Fitting a nanobody to a Nocardioides DUF3806 protein

A tryptophan sits on a helix of the target, a DUF3806 domain-containing protein from Nocardioides, in a site it shares with acidic side chains and short strands. Both the structures and the binding changes described here are computed from predicted interfaces, not measured.

Target sequence: MPWFRKSSAEGPAPEATPGATETTPPAVERLTEDEVEWVRATIAELAEQGVRLGDIDDLGRHYDELLEGWLRLREADRPEPSGVLDQIGLAFGQHLADHTGLEWCVATDAQGVTIALHRPRTPGRVLLFPVDMVSKRWAAQETRVLPALARATIDAVLQIP

Starting nanobody: QVQLQESGGGLVQAGGSLRLSCTVSGRISSNGAMGWFRQAAGKGREFVAAMRWSSGSTYHTDSVKGRFTISKDSAKNTMYLQMNSLKPEDTAVYYCAHRDSFGSLFSQSGDLNWGQGTQVTVSS

Numbering runs sequentially along each chain, without an antibody scheme. Initially, binder R52 in CDR2 rests against that tryptophan, W38, while binder Y59 hydrogen-bonds to target E35. Framework F47 covers target T108, A110, G112 and V113, and CDR3 pairs with the backbone of target Q111, V113 and I115. Each round mutates the incumbent, the best nanobody so far.

Round 1 makes S107G+Q108H in CDR3, and predicted affinity is about unchanged. The pose shifts, and bonds to the backbone of target A110 and Q111 give way to a histidine bond with target T114, perhaps an even trade. The starting design stays.

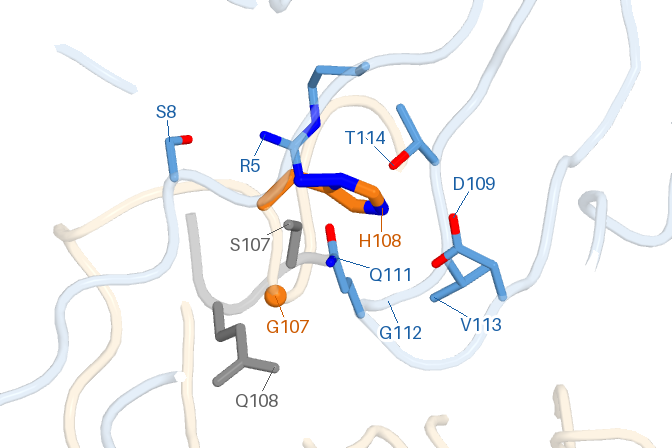
S107G+Q108H near target Q111 and T114, with the old binder overlaid on the new pose, old side chains gray, new ones orange and target residues blue. These views use one predicted model apiece and draw its polar contacts as dashes; only those that persist from model to model count as bonds in the text.

Round 2, S57R+G110E, comes out ahead in the prediction and becomes the incumbent. The CDR2 serine had no stable partner, whereas arginine forms salt bridges with target E29 and E35 and lies against T32. Binder position 110 remains unengaged, so the arginine's charge is the likelier cause, though it is not tested alone.

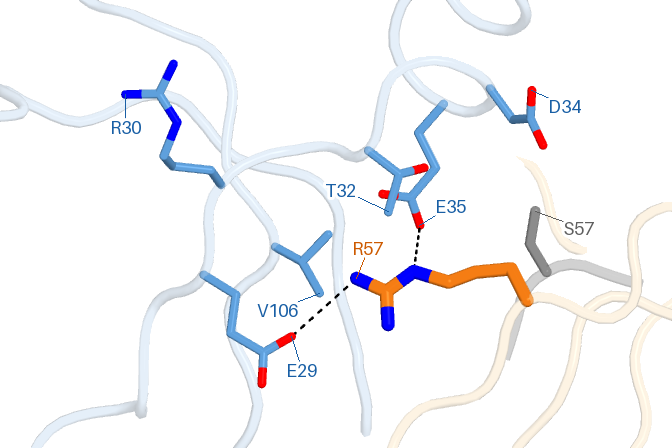
S57R beside target E29, T32 and E35.

With R52L+L105F in round 3, predicted binding is weaker. Phenylalanine extends the CDR3 contact from target T114 to V131 and D132, but the pose moves, and leucine cannot keep the salt bridge that binder R52 now makes with target E35. That loss may outweigh the added packing.

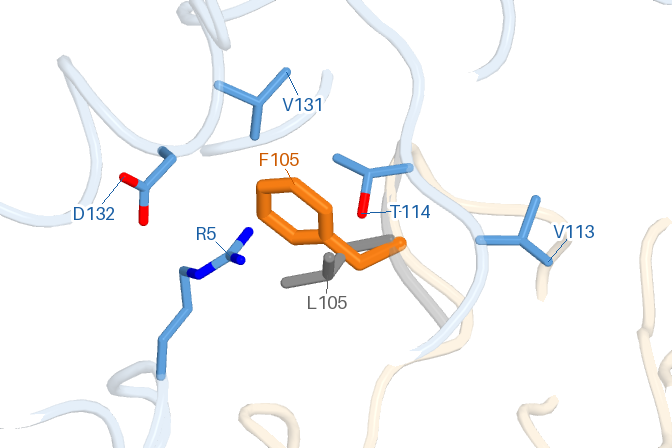
L105F near target T114, V131 and D132.

Round 4 tries R57T+L105I+S109A, which ties in the prediction and is not kept. Threonine gives up the bridges to target E29 and E35, isoleucine trades target T114 for V131, and alanine only grazes target Q111. Either the bridges are dispensable or the other mutations compensate.

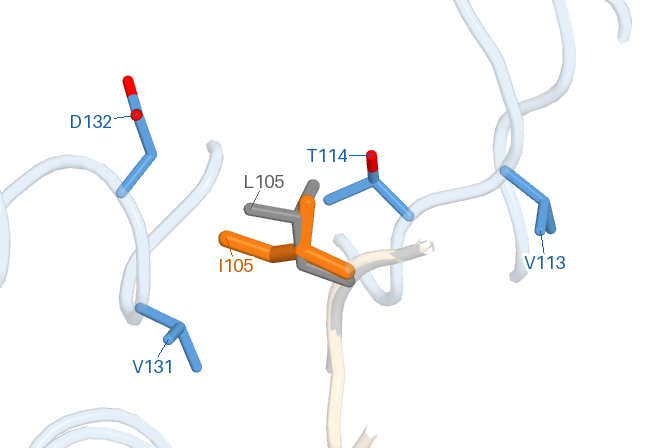
L105I near target T114 and V131.

In round 5, S107D+D111N leaves predicted affinity level. Aspartate exchanges a bond to the target Q111 backbone for a salt bridge with target R5 and a bond to T114, while asparagine removes a negative charge near target E80. The contacts do not explain the lack of gain, and the incumbent stands.

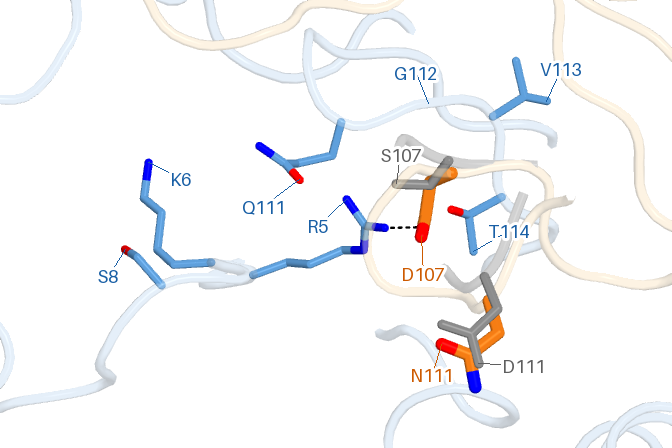
S107D+D111N with target R5, Q111 and T114.

Round 6 introduces G103N+L105Y+F106V+S107Q, and predicted affinity decreases. In the shifted pose, none of the new residues holds a contact, and backbone pairing with target Q111, V113 and I115 disappears. Together these mutations appear to pull CDR3 off the strand.

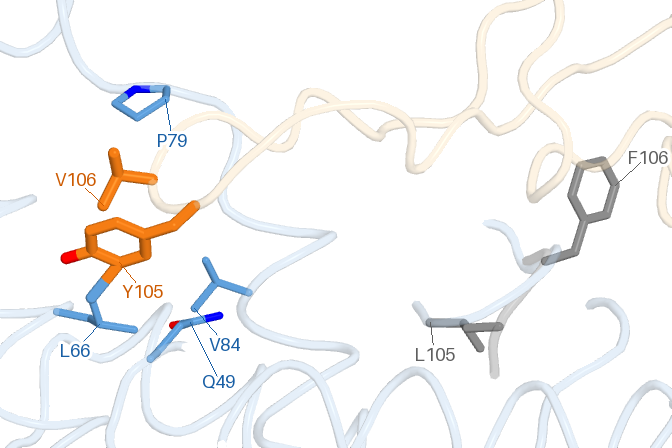
L105Y+F106V with target Q49, L66, P79 and V84, the old binder overlaid on the new pose.

For R99K+G103S+E110R in round 7, predicted binding is much the same, so nothing is carried forward. The pose shifts and binder R110 pairs with target D132. Lysine loses a glancing contact with target S82, and serine, like glycine, only brushes target W38 and D86.

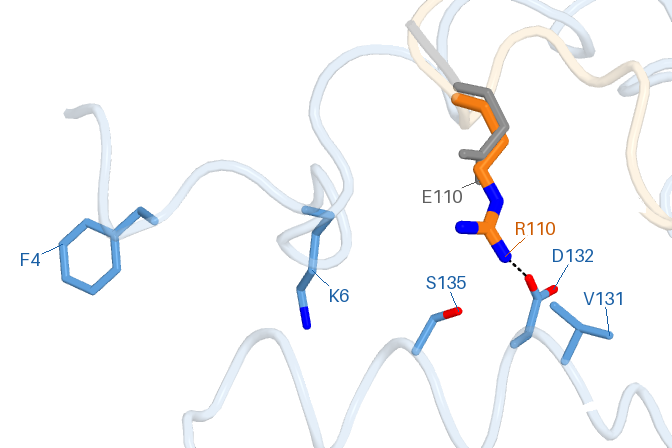
E110R near target D132 and S135.

Round 8, R52F+G103A+E110D, comes out behind in the prediction. Alanine settles against target W38 and D86 in an altered pose, and binder position 110 stays free. Phenylalanine forfeits the bridge to target E35 and finds nothing in return, again suggesting that arginine suits binder position 52.

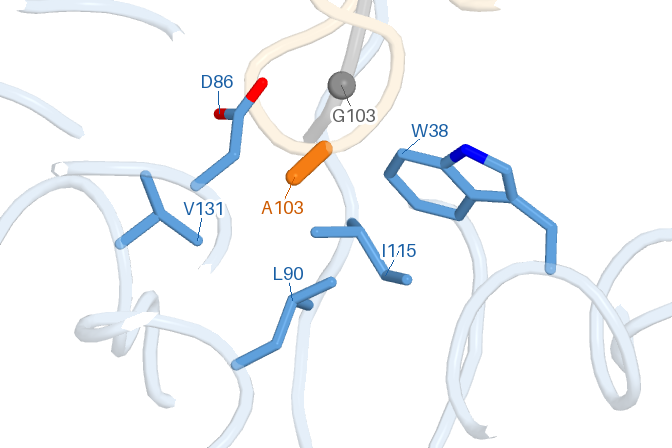
G103A beside target W38 and D86.

Round 9 makes S104N+D111N with no appreciable change in predicted affinity, and the incumbent stays. As the pose moves, binder N104 bonds to target D132 instead of pairing with the I115 backbone. Removing the binder's charge near target E80 again brings no evident benefit.

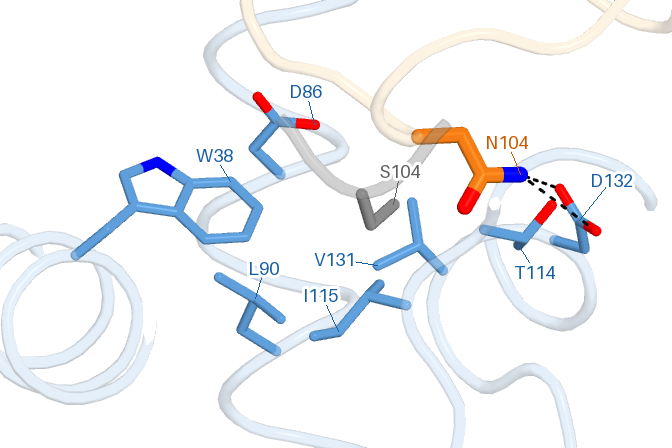
S104N near target I115, V131 and D132.

With Y59H+S101I+S109E in round 10, predicted binding is far weaker. The tyrosine had bonded to target E35 and covered V106 and V113, binder S101 had bonded to target D86, and binder S109 was peripheral. No reliable pose emerges, so blaming the loss of those contacts is conjecture.

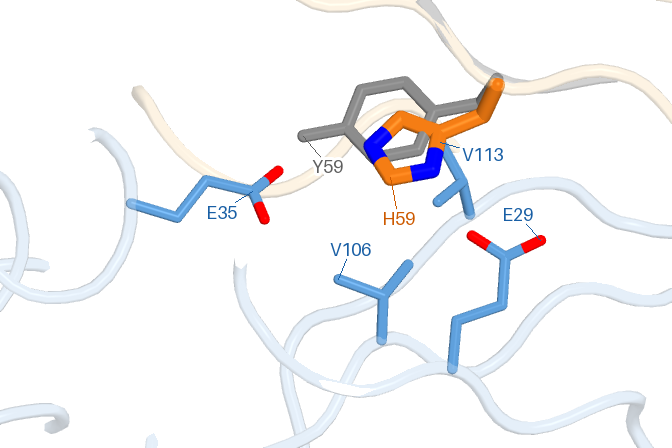
Y59H overlaid on the earlier design's pose, near target E35, V106 and V113.

Round 11 brings R57L+R99H, and predicted affinity decreases. Leucine touches target E35 but cannot form arginine's salt bridges, and histidine loses a faint contact with target S82. The changed pose also puts binder D62 near target E29, a repulsion that may help explain why this variant fares worse than the one with R57T.

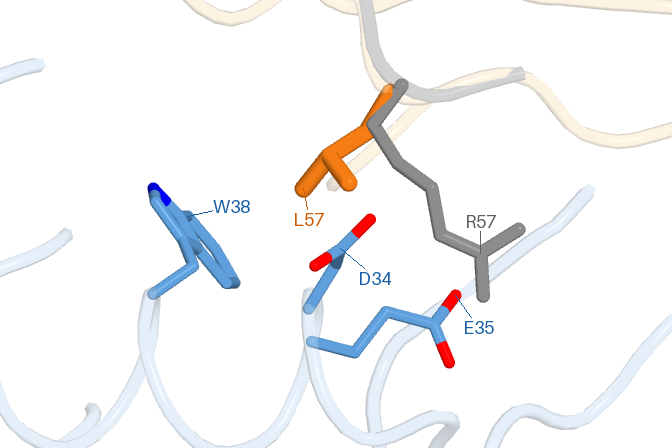
R57L near target D34, E35 and W38, the old binder overlaid on the new pose.

Round 12, D100P+F102G+F106L+S107R, comes out far ahead in the prediction and is carried forward. Where serine bonded to the target Q111 backbone, arginine bridges to target D109 and lies along Q111, G112, T114 and F129. Proline replaces an unengaged aspartate and meets target E80. Glycine surrenders contact with target V113, while leucine preserves the backbone bond to that residue.

The pose shifts, bringing framework F37 against target G112 but breaking the binder K65 bridge to target E29 and the pairing with target I115. A reshaped, more positive loop plausibly suits this acidic surface, although no single mutation can be credited.

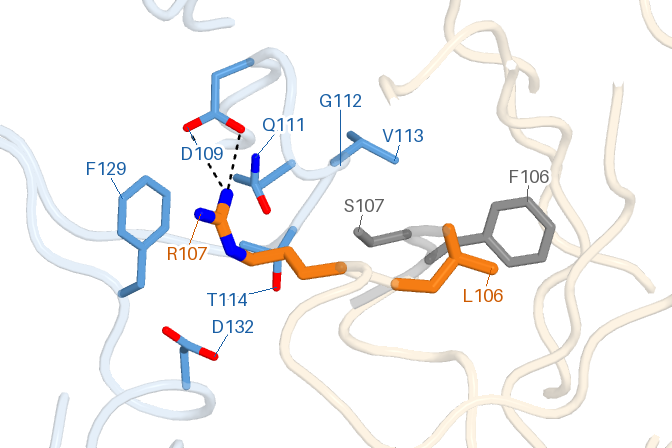
S107R+F106L near target D109, V113, T114 and F129.

In round 13, R52L+P100T+S101N+L105K gives weaker predicted binding than the new incumbent. Lysine gains a bridge to target D132, and threonine stays against target E80. However, leucine drops the bridge to target E35, and asparagine exchanges bonds with target S82 and D86 for a backbone bond to G83. The losses seem to dominate.

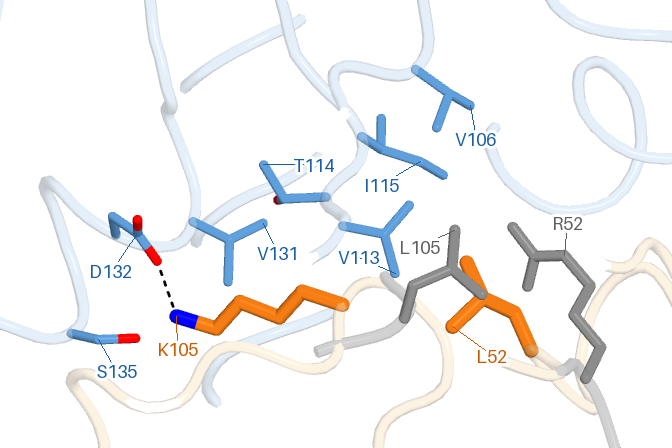
L105K+R52L with target V113, T114 and D132.

Round 14 tests Y59H+R99Y+S104D+E110Y, which falls behind in the prediction. Binder Y110 gains contacts around target V131 in a shifted pose, but histidine lacks the bond to target E35. Binder positions 99 and 104 both let go of target D86, and the new aspartate is probably a poor neighbor for that acid.

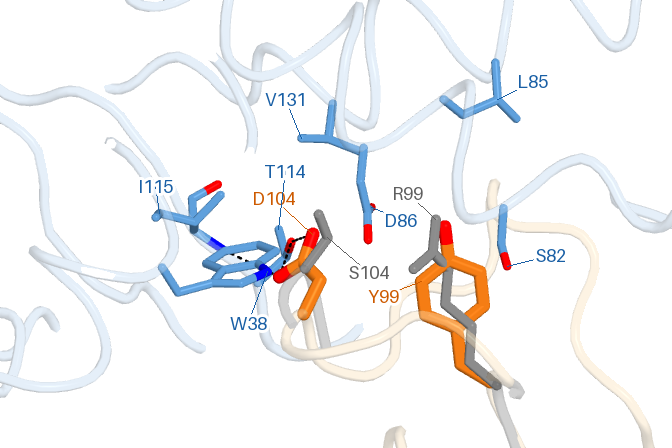
S104D+R99Y near target S82, D86 and T114.

With R52Y+S104L+S109K+E110D in round 15, predicted affinity decreases. Leucine nestles among target W38, D86, I115 and V131, lysine bridges to target D132, and aspartate is unengaged. The cost may lie in losing serine's bond to target D86, reducing the target E35 bridge to a hydrogen bond, and loosening the packing at target E80, S82 and G112.

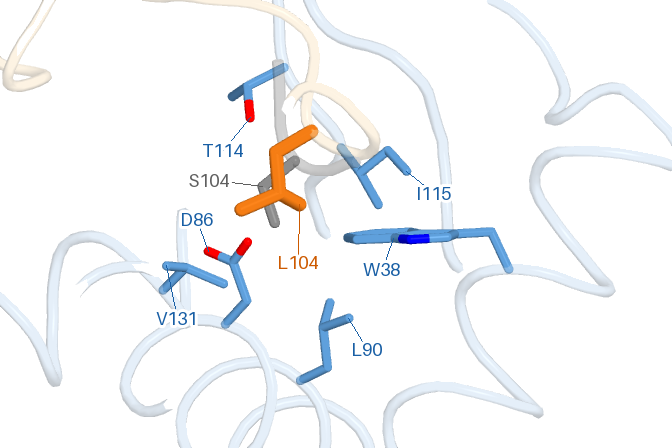
S104L among target W38, D86, I115 and V131.

Round 16, R57S+G103F+S104R+Q108A, comes out far behind in the prediction. Binder R104 bridges to target D86 and D132, and phenylalanine reaches target E35 and W38. Yet serine abandons target E29 and T32, alanine loses the bond to target A110, and contacts at target E80 and S82 fall away. Adjacent bulky residues may distort the loop, but the causes cannot be separated.

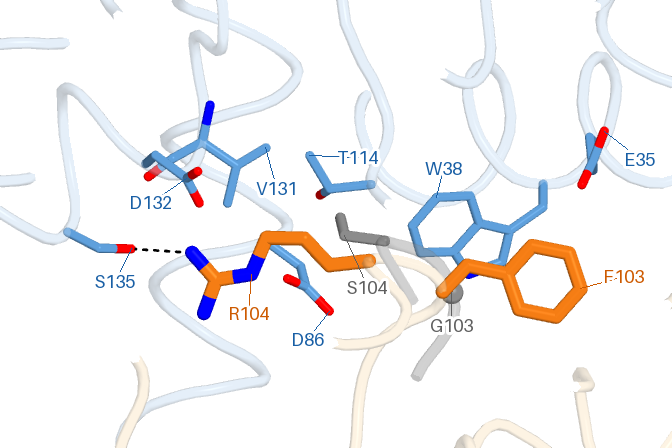
S104R+G103F near target W38, D86 and D132.

Round 17 makes S104K+D111H+L112V, and predicted binding is stronger, so the mutations are kept. Lysine retains serine's contacts with target T114 and V131, bonds to D86 through its backbone, restores pairing with I115 and bridges to D132. Histidine, replacing an idle aspartate, rests on target P81, S82 and L85, while binder position 112 stays uninvolved. Binder R52 moves from target E35 to W38. Lysine and histidine may both contribute to the gain.

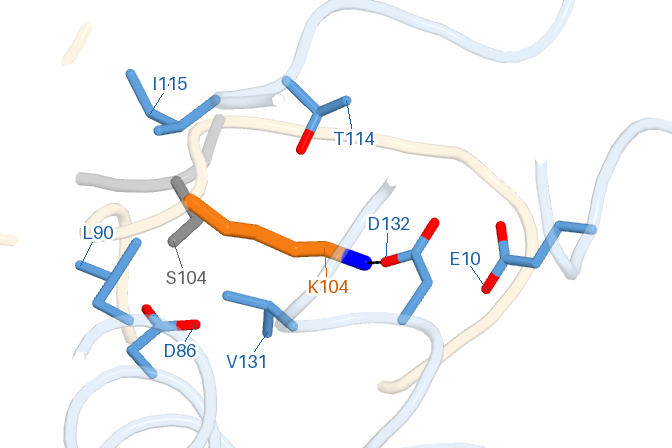
S104K near target D86, I115 and D132.

The best design overall carries S57R+D100P+F102G+S104K+F106L+S107R+G110E+D111H+L112V. Its interface is confidently modelled, and its predicted binding is far stronger than that of the start.

Final sequence: QVQLQESGGGLVQAGGSLRLSCTVSGRISSNGAMGWFRQAAGKGREFVAAMRWSSGRTYHTDSVKGRFTISKDSAKNTMYLQMNSLKPEDTAVYYCAHRPSGGKLLRQSEHVNWGQGTQVTVSS

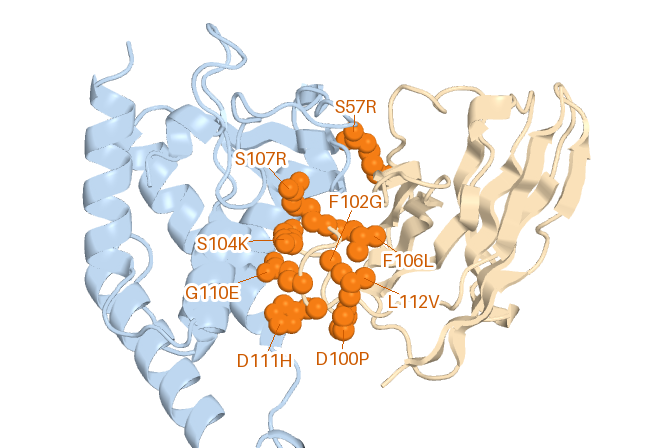
The final complex, with the target pale blue, the binder pale orange and side chains that differ from the start as orange spheres.

The predictions favor a binder whose CDR3 backbone, at positions 104, 106 and 108, pairs with target I115, V113 and Q111, supported by nonpolar packing from binder F47, Y59 and L105. Around this core they favor long, positive side chains: R57 facing target E29 and E35, R99 facing target D86, K104 facing target D132, and R107 facing target D109 and D132. They also favor keeping arginine at binder position 52 and a small hydrogen-bonding serine at 101, with binder P100 and H111 covering the target from E80 to L85.

Since the mutations come in groups, these preferences are inferences. The predictions disfavor combinations that replace binder R52 or Y59, detach CDR3 from the strand, or sacrifice polar contacts with target D86. An extra salt bridge or a larger hydrophobic side chain often brings no predicted gain when established contacts are lost alongside it.